Q: The target is Addiction module toxin RelE from Puniceicoccales, and the starting binder is a nanobody. Each chain is numbered sequentially from its first residue.
Target sequence: MFTIYYDGEAETLIEELSAKARAEELNRDEKDLYRKIRKALQYLETNPRHPGLSSHEIDVLTEKYGVRIWESYLENKKAGARRMFWIYGPETKEITIVGIEKHPEPGRGFARVKLATKAIKRANDNQKRPKK
Starting binder sequence: QVQLQESGGGLVQAGGSLRLSCAASGRINYRYMMGWFRQAPGKEREFVAAVRGLPEMTYNADSVKGRFTISRDNAKNTVSLQMNSLKPEDTAVYYCAAARRTSYKPEDYDYWGQGTQVTVSS

Predicted starting complex, target first:
């Protein structure tokens, strides 16, 4: 089982949705997003290759950020489907969520994707360490 | 300073039930994963159950799945473990613990209670 971490705006979104859930203040769209995020996280913790995630490594983002960047879908894979971006690490048996799309956005590629970098930088540093 | 305080341990017959409680200080907030570990004599401390705060999700060790239920009351800053269908193998010292991240390894937990004894007689 993987330990899940959140970085940057992904962490902020999870915190906001969780606070609203506790206060029973989620609207219909927020309830849907929260449910889908929790389901995706459950899959990631147990099997990042679960068919329901449609997980893929994104070569252009991997090249840009210097670590392997994975994409999973929060819903059925179709035009506008919201994506979640994550990495293995920074340590063994860890996964860090580095981006979550809050709204459907058709016609997108990866050029405007901006990911949180704190965990990515740490994962890069770990790749350069000699093992002891 | 005591950050976690357990209660509810004791002696119970096999097949019986107990409810453990853990009160957390305000420093241990909703972002913490809170849970229970147990240690039987001569054994390593093992994960039992936990509830993650972000998002709120529960976890159970396979050995207790379906028998133990973890719950969390954020208003009271407490976590509880309802233990049903208890077996002699559940006999152990039960420790409440808290971590800033999702983990089932004891070394990742920053705060620990003093432990409460649970004894299940045959």
């Amino acid at each position: 089982m993987f330990t899940i971490y959140y970085d940057g705006e992904a962490e902020t979104l999870i915190e906001e949705l969780s606070a609203k859930a506790r206060a029973e203040e989620l609207n219909r769209d927020e309830k849907d997003l929260y449910r889908k995020i929790r389901k995706a996280l459950q899959y990631l913790e147990t099997n990042p290759r679960h068919p329901g995630l449609s997980s893929h490594e994104i070569d252009v983002l991997t090249e840009k950020y210097g670590v392997r960047i994975w994409e999973s879908y929060l819903e059925n894979k179709k035009a506008g489907a919201r994506r979640m971006f994550w990495i293995y690490g920074p340590e063994t048996k860890e996964i860090t969520i580095v981006g979550i799309e809050k709204h459907p956005e058709p016609g997108r590629g990866f050029a405007r994707v901006k990911l949180a970098t704190k965990a990515i930088k740490r994962a890069n540093d770990n790749q350069k360490r000699p093992k002891k | 300073q005591v950050q976690l305080q357990e209660s509810g341990g004791g002696l119970v017959q096999a097949g019986g039930s107990l409810r453990l409680s853990c009160a957390a200080s305000g420093r241990i907030n909703y972002r913490y994963m809170m849970g229970w570990f147990r240690q039987a004599p001569g054994k390593e401390r093992e994960f039992v159950a936990a509830v993650r705060g972000l998002p709120e999700m529960t976890y159970n060790a396979d050995s207790v799945k379906g028998r133990f239920t973890i719950s969390r009351d954020n208003a009271k800053n407490t976590v509880s473990l309802q233990m049903n269908s208890l077996k002699p193998e559940d006999t152990a010292v039960y420790y409440c613990a808290a971590a800033r991240r999702t983990s089932y390894k004891p070394e990742d937990y920053d705060y620990w209670g003093q432990g409460t004894q649970v004894t299940v007689s045959s």
Every structure here is computed, and so is every change in binding, which reflects how a structure prediction model rates each variant's interface; nothing is measured. The first design joins R31M in CDR1, P55E in CDR2 and S103E in CDR3. The starting binder has no reliable placement on the target, so the old contacts are unknown. Does this design bind more tightly or more loosely than the template, which for now is the starting binder?

A: More loosely, by prediction, so the template stays as it is. The new side chains have no dependable placement either. The swaps remove one positive charge and add two negative ones, but without contacts neither that nor any single substitution can be blamed.

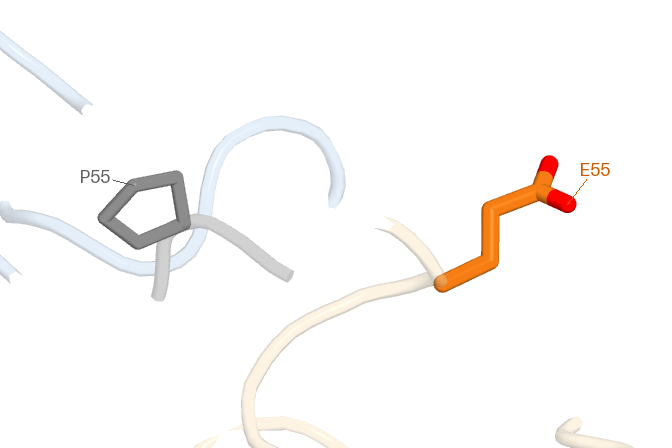
Close-up of P55E, with the old side chain gray and the new one orange; no target residue, which would be blue, is close enough to be drawn. Each close-up shows one of several predicted models, with close polar atoms joined by dashes; a bond that most other predictions lack is treated as absent in the text.

Q: Next is Y30D, a single substitution in CDR1. What Y30 touches in the template can't be read with confidence. Keep, cut, or indifferent?

A: Keep; predicted binding improves, and D30 enters the template. The modelled D30 forms a salt bridge with the target's R22. Opposite charges attract, which is probably what helps here.

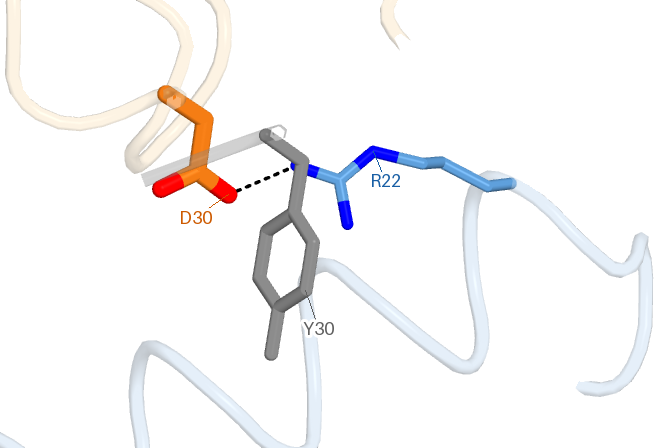
Close-up of Y30D beside the target's R22.

Q: In CDR3, Y104 rests against the target's M1. The design is Y104A. Beneficial, detrimental, or neutral?

A: Detrimental, according to the prediction, and Y104 stays. With A104 the model no longer finds a trustworthy pose. Alanine is probably too small to cover M1 as the tyrosine ring does.

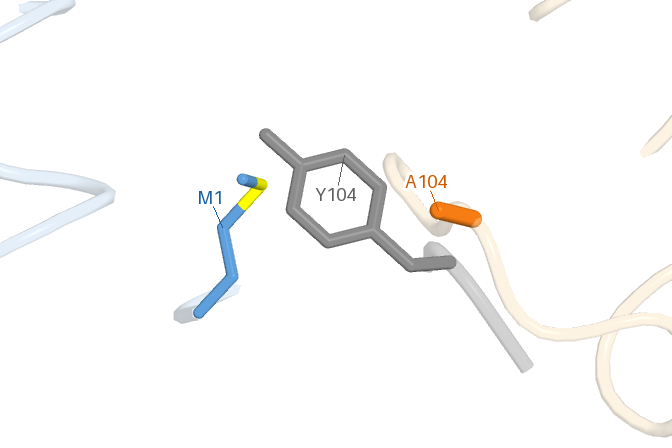
Close-up of Y104A beside the target's M1.

Q: Now P55I+Y104W. In CDR2, the binder's P55 sits against the target's Y6, I14, Y34, R38 and L41, while Y104 still covers M1. Tighter or looser than the template?

A: Tighter, the model predicts, and both substitutions are carried forward. I55 keeps I14, Y34, R38 and L41 but not Y6, and its backbone now hydrogen-bonds to the target's S18. W104 still covers M1, while the binder's R52 loses a hydrogen bond to Y6. A greasy isoleucine plausibly suits I14 and L41, though the two substitutions aren't separated.

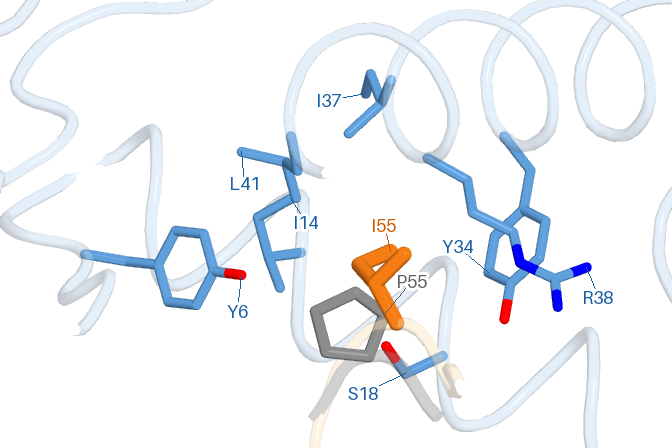
Close-up of P55I among the target's I14, S18, Y34, R38 and L41.

Q: The next design is D30Y+E56D. In the template, D30 holds its salt bridge to the target's R22, and the backbone of E56, in CDR2, hydrogen-bonds to Y34 and R38. Keep, cut, or indifferent?

A: Cut; predicted binding worsens. Y30 does find contacts: it lies against Y6, hydrogen-bonds to that residue's backbone and also hydrogen-bonds to E11. R31 moves onto Y5, and R52 hydrogen-bonds to the backbone of I4. But D56 only grazes R38, I55 leaves L41, and the salt bridges from D30 to R22, R31 to E15 and R52 to E45 all disappear. Losing three charge pairs may outweigh the gains.

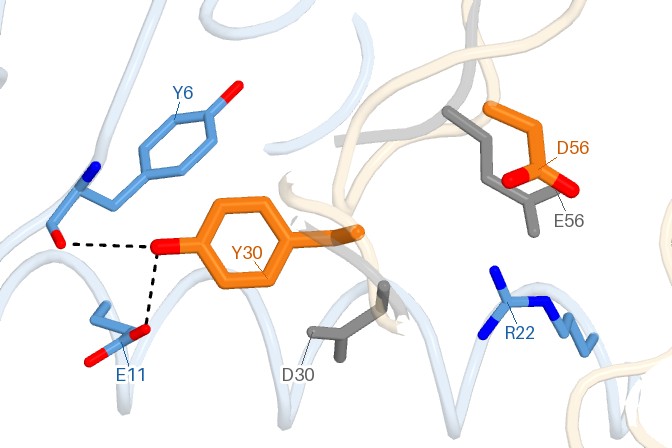
Close-up of D30Y and E56D near the target's Y6, E11 and R22.

Q: What about D30Y alone, giving up the salt bridge to R22 but leaving E56 in place? Beneficial, detrimental, or neutral?

A: Strongly detrimental, by prediction, and D30 stays. No dependable pose remains, so E56D isn't needed for a loss. Tyrosine can't replace aspartate's charge opposite R22, though that alone may not explain so large a drop.

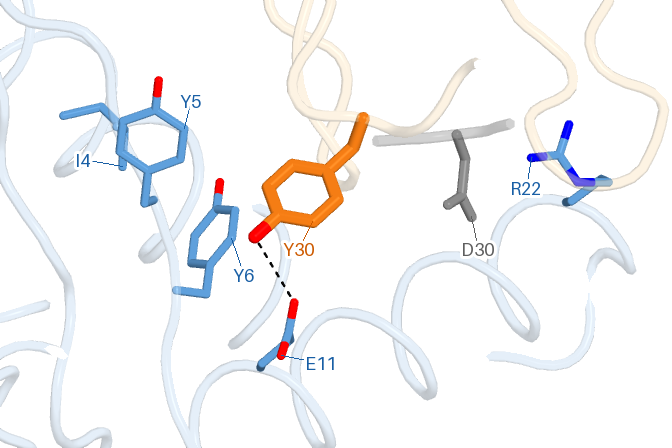
Close-up of D30Y near the target's Y6, E11 and R22.

Q: D30E+M57Q keeps a negative charge at position 30. D30 pairs with R22, and M57, in CDR2, lies along the target's R38 and Q42. Tighter or looser?

A: Far looser, the prediction says, so the template is unchanged. Neither new side chain can be placed with confidence. Glutamate is longer than aspartate, and glutamine is more polar than methionine; either difference could matter, and this pair can't say which.

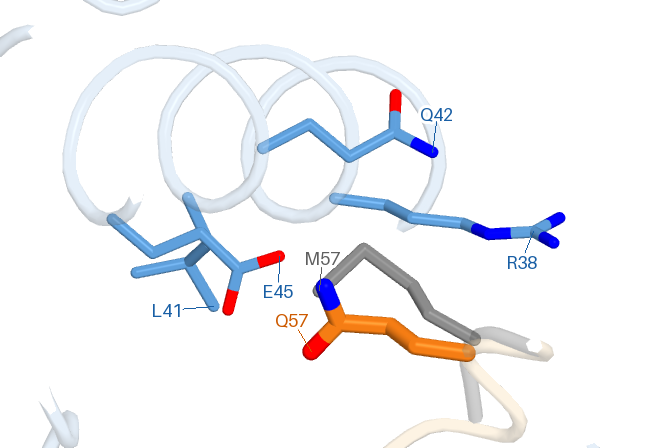
Close-up of M57Q near the target's R38, L41, Q42 and E45.

Q: I55L+E56G+R101K comes next. I55 rests on the target's I14, Y34, R38 and L41, with its backbone hydrogen-bonded to S18. The backbone of E56 bonds to Y34 and R38, and R101, in CDR3, sits against T3. Keep, cut, or indifferent?

A: Cut; binding is predicted to fall sharply, and the pose is no longer reliable. Leucine and lysine are fairly close replacements, whereas glycine makes the chain more flexible just where the backbone bonds to the target. That makes E56G a suspect, not a proven cause.

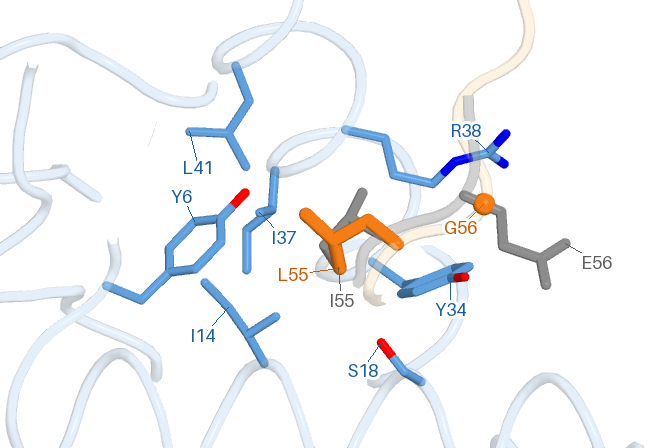
Close-up of I55L and E56G near the target's I14, S18, Y34, R38 and L41.

Q: Now three substitutions in CDR2: L54F+E56D+M57F. L54 touches the target's Y6 and I14, the backbone of E56 bonds to Y34 and R38, and M57 covers R38 and Q42. Beneficial, detrimental, or neutral?

A: Detrimental again, and by a wide margin in the prediction. The model can't settle on a pose. Two bulky, rigid rings may fit poorly where flexible side chains sat, but the three substitutions can't be told apart.

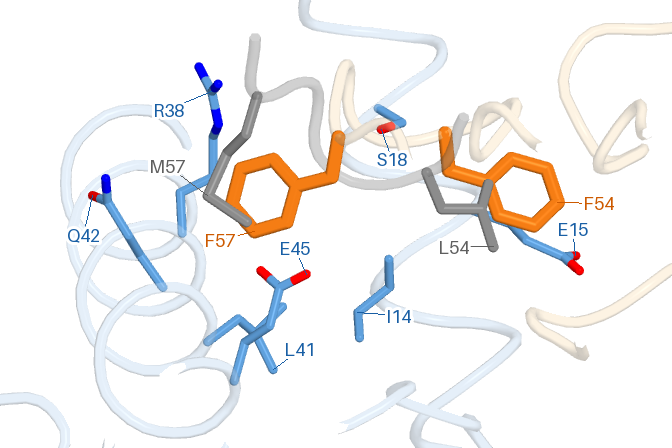
Close-up of L54F and M57F near the target's I14, S18, R38 and Q42.

Q: R52I is a single substitution in CDR2. R52 lies against the target's I4 and forms a salt bridge with E45. Does the design bind more tightly or more loosely?

A: Much more loosely, by prediction, and R52 stays. I52 has no dependable contacts. Isoleucine carries no charge to pair with E45, which probably accounts for at least part of the loss.

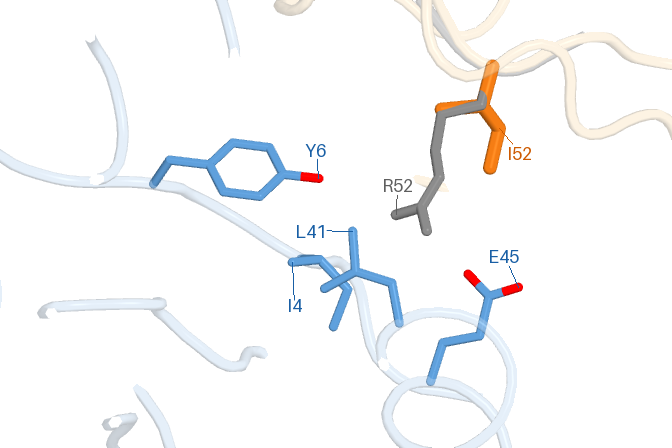
Close-up of R52I near the target's I4, Y6 and E45.

Q: The next design is D30Y+R31K+W104M. D30 pairs with the target's R22, R31 lies against E11 and forms salt bridges with E11 and E15, and W104 covers M1. Keep, cut, or indifferent?

A: Keep; predicted binding improves greatly, and all three enter the template. Y30 now rests on Y6 and hydrogen-bonds to E11, K31 lies against Y5, and M104 just brushes M1. R52 trades its salt bridge with E45 for a hydrogen bond to the backbone of I4. I55 leaves L41, and the binder's N74 leaves R22. D30Y alone fares far worse in the earlier template, so its companions seem to matter, but the contacts don't show which one or why the gain is so large.

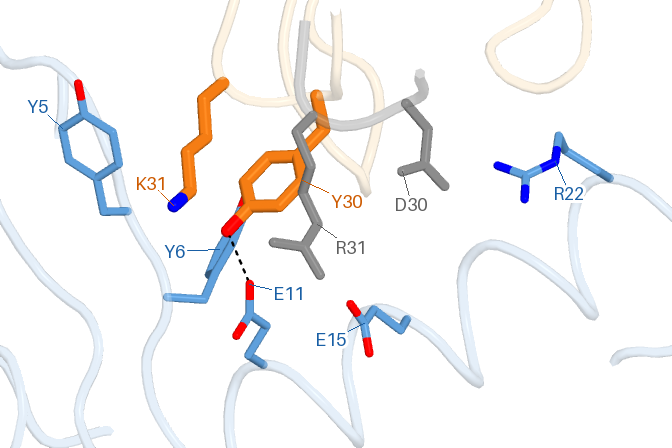
Close-up of D30Y and R31K near the target's Y5, Y6, E11, E15 and R22.

Q: In this new template, R52 hydrogen-bonds to the backbone of the target's I4. The design is R52M. Beneficial, detrimental, or neutral?

A: Detrimental, and the predicted loss is large. The template keeps R52, since M52 leaves no trustworthy pose. Methionine's side chain is uncharged and can't make arginine's hydrogen bonds, the likeliest reason for the drop.

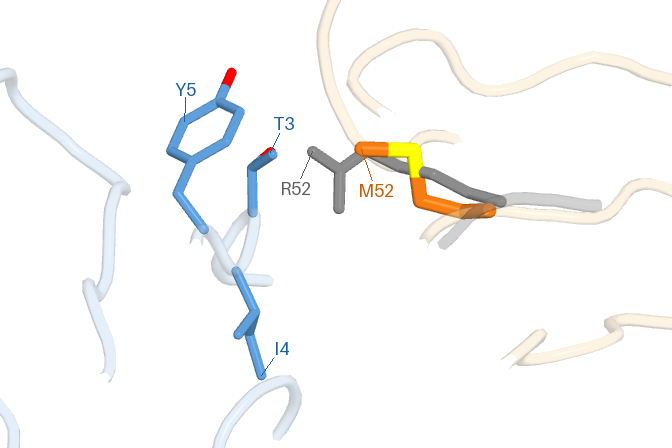
Close-up of R52M near the target's T3, I4 and Y5.

Q: L54I+T58W changes two CDR2 positions. L54 sits against the target's Y6, I14 and E15, with its backbone bonded to S18. T58 has no steady contact with the target. Tighter or looser?

A: Tighter, as modelled, and both substitutions are carried forward. I54 keeps every contact L54 had, W58 now covers R38, and Y30 also reaches Y5. Tryptophan's large aromatic surface probably suits the arginine, though L54I isn't ruled out as a contributor.

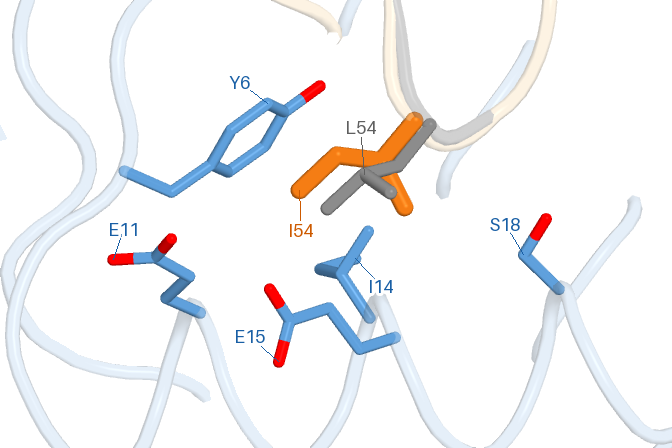
Close-up of L54I near the target's Y6, I14, E15 and S18.

Q: Y30F+M57Q follows. Y30 lies on the target's Y5 and Y6 and hydrogen-bonds to the backbone of Y6; M57 rests on Q42. Keep, cut, or indifferent?

A: Cut; binding is predicted to be far worse, with no reliable pose. Phenylalanine keeps the ring but lacks the hydroxyl, so it can't make tyrosine's hydrogen bond. That may be costly, but M57Q could share the blame.

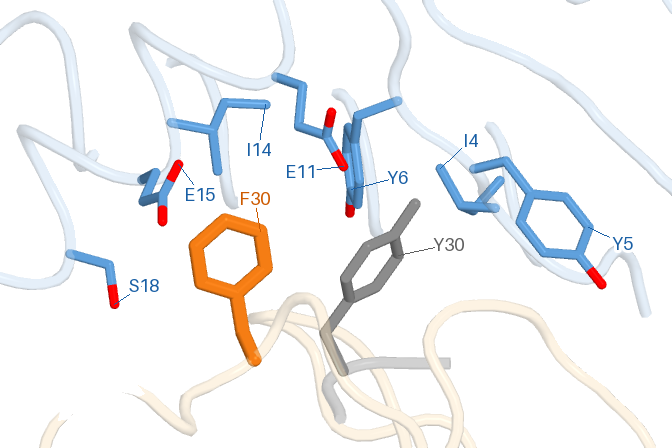
Close-up of Y30F near the target's I4, Y5, Y6 and E11.

Q: Next is Y30W+I54L+Y59K. Y30 has the same contacts with Y5 and Y6, and I54 touches the target's Y6, I14 and E15 while its backbone bonds to S18. Y59, also in CDR2, rests on E45 and hydrogen-bonds to it. Beneficial, detrimental, or neutral?

A: Detrimental, with another large predicted loss and no clear pose. Lysine could offer E45 a positive charge but not tyrosine's aromatic ring, which may count against it. The trio doesn't isolate any one substitution.

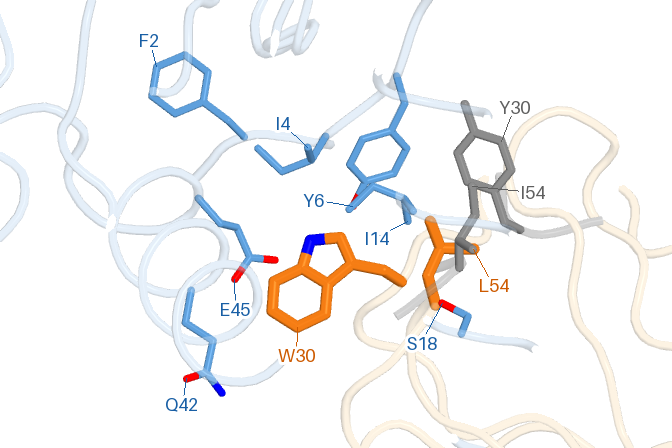
Close-up of Y30W and I54L near the target's I4, Y6, I14 and S18.

Q: Y30L+I54L starts from those same contacts at positions 30 and 54 but leaves Y59 alone. Is it tighter or looser than the template?

A: Looser, by prediction, so Y30 and I54 stay. L30 only skims R22. L54 keeps I14, E15 and the backbone bond to S18 but loses Y6. K31 swaps Y5 for a salt bridge with E11, and I55 swaps I37 for L41. Leucine has neither tyrosine's ring nor its hydroxyl, a likely part of the loss.

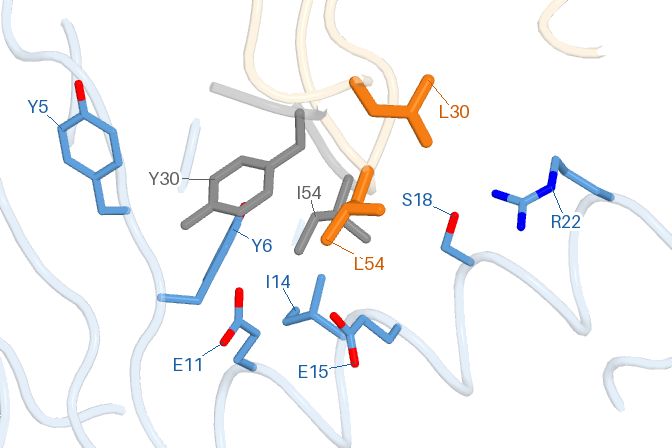
Close-up of Y30L and I54L near the target's Y5, Y6, I14, S18 and R22.

Q: Which design is best overall?

A: The one that gained L54I+T58W. It is predicted to bind far better than the starting binder, with a confident interface. It differs by R31K, L54I, P55I, T58W and Y104M; position 30 is tyrosine again, as at the start.
Final binder sequence: QVQLQESGGGLVQAGGSLRLSCAASGRINYKYMMGWFRQAPGKEREFVAAVRGIIEMWYNADSVKGRFTISRDNAKNTVSLQMNSLKPEDTAVYYCAAARRTSMKPEDYDYWGQGTQVTVSS

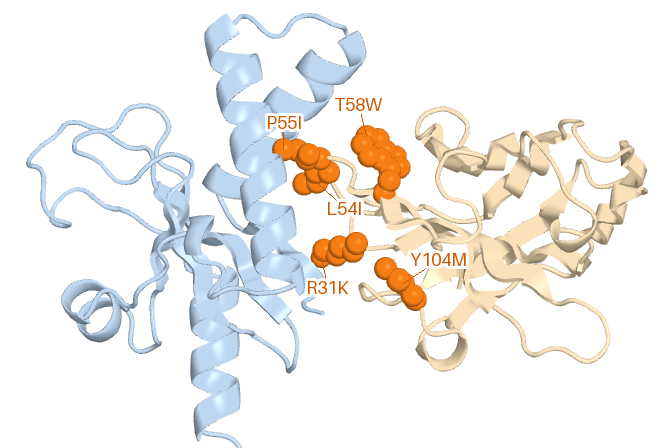
The whole final complex, with the target pale blue, the binder pale orange, and the side chains that differ from the start as orange spheres.

Q: So what does this target want from a binder?

A: The predictions most clearly favor arginine at 52, now bonded to the backbone of I4: isoleucine and methionine each fail there alone. At 30 they favor tyrosine against Y5 and Y6, but only in the later template; aspartate, facing R22, suits the earlier one. Phenylalanine, tryptophan and leucine at 30 all lose, though always in company.

Across CDR2, the favored pattern is greasy side chains at 54 and 55 around I14, methionine at 57 on Q42, tryptophan at 58 on R38 and tyrosine at 59 on E45. Glutamate at 56 bonds to R38 through its backbone. Glycine or aspartate at 56, glutamine or phenylalanine at 57, and lysine at 59 appear only in losing combinations, so they are best avoided but not individually condemned.

Lysine at 31 lies against Y5, though its own effect is never isolated. In CDR3, the backbone of R100 bonds to Y5, and T102 rests on M1 and T3 while its backbone bonds to T3; neither position is tested. At 104, alanine loses by itself, while tryptophan and methionine both appear in improved designs, so a sizeable side chain looks safer than a tiny one.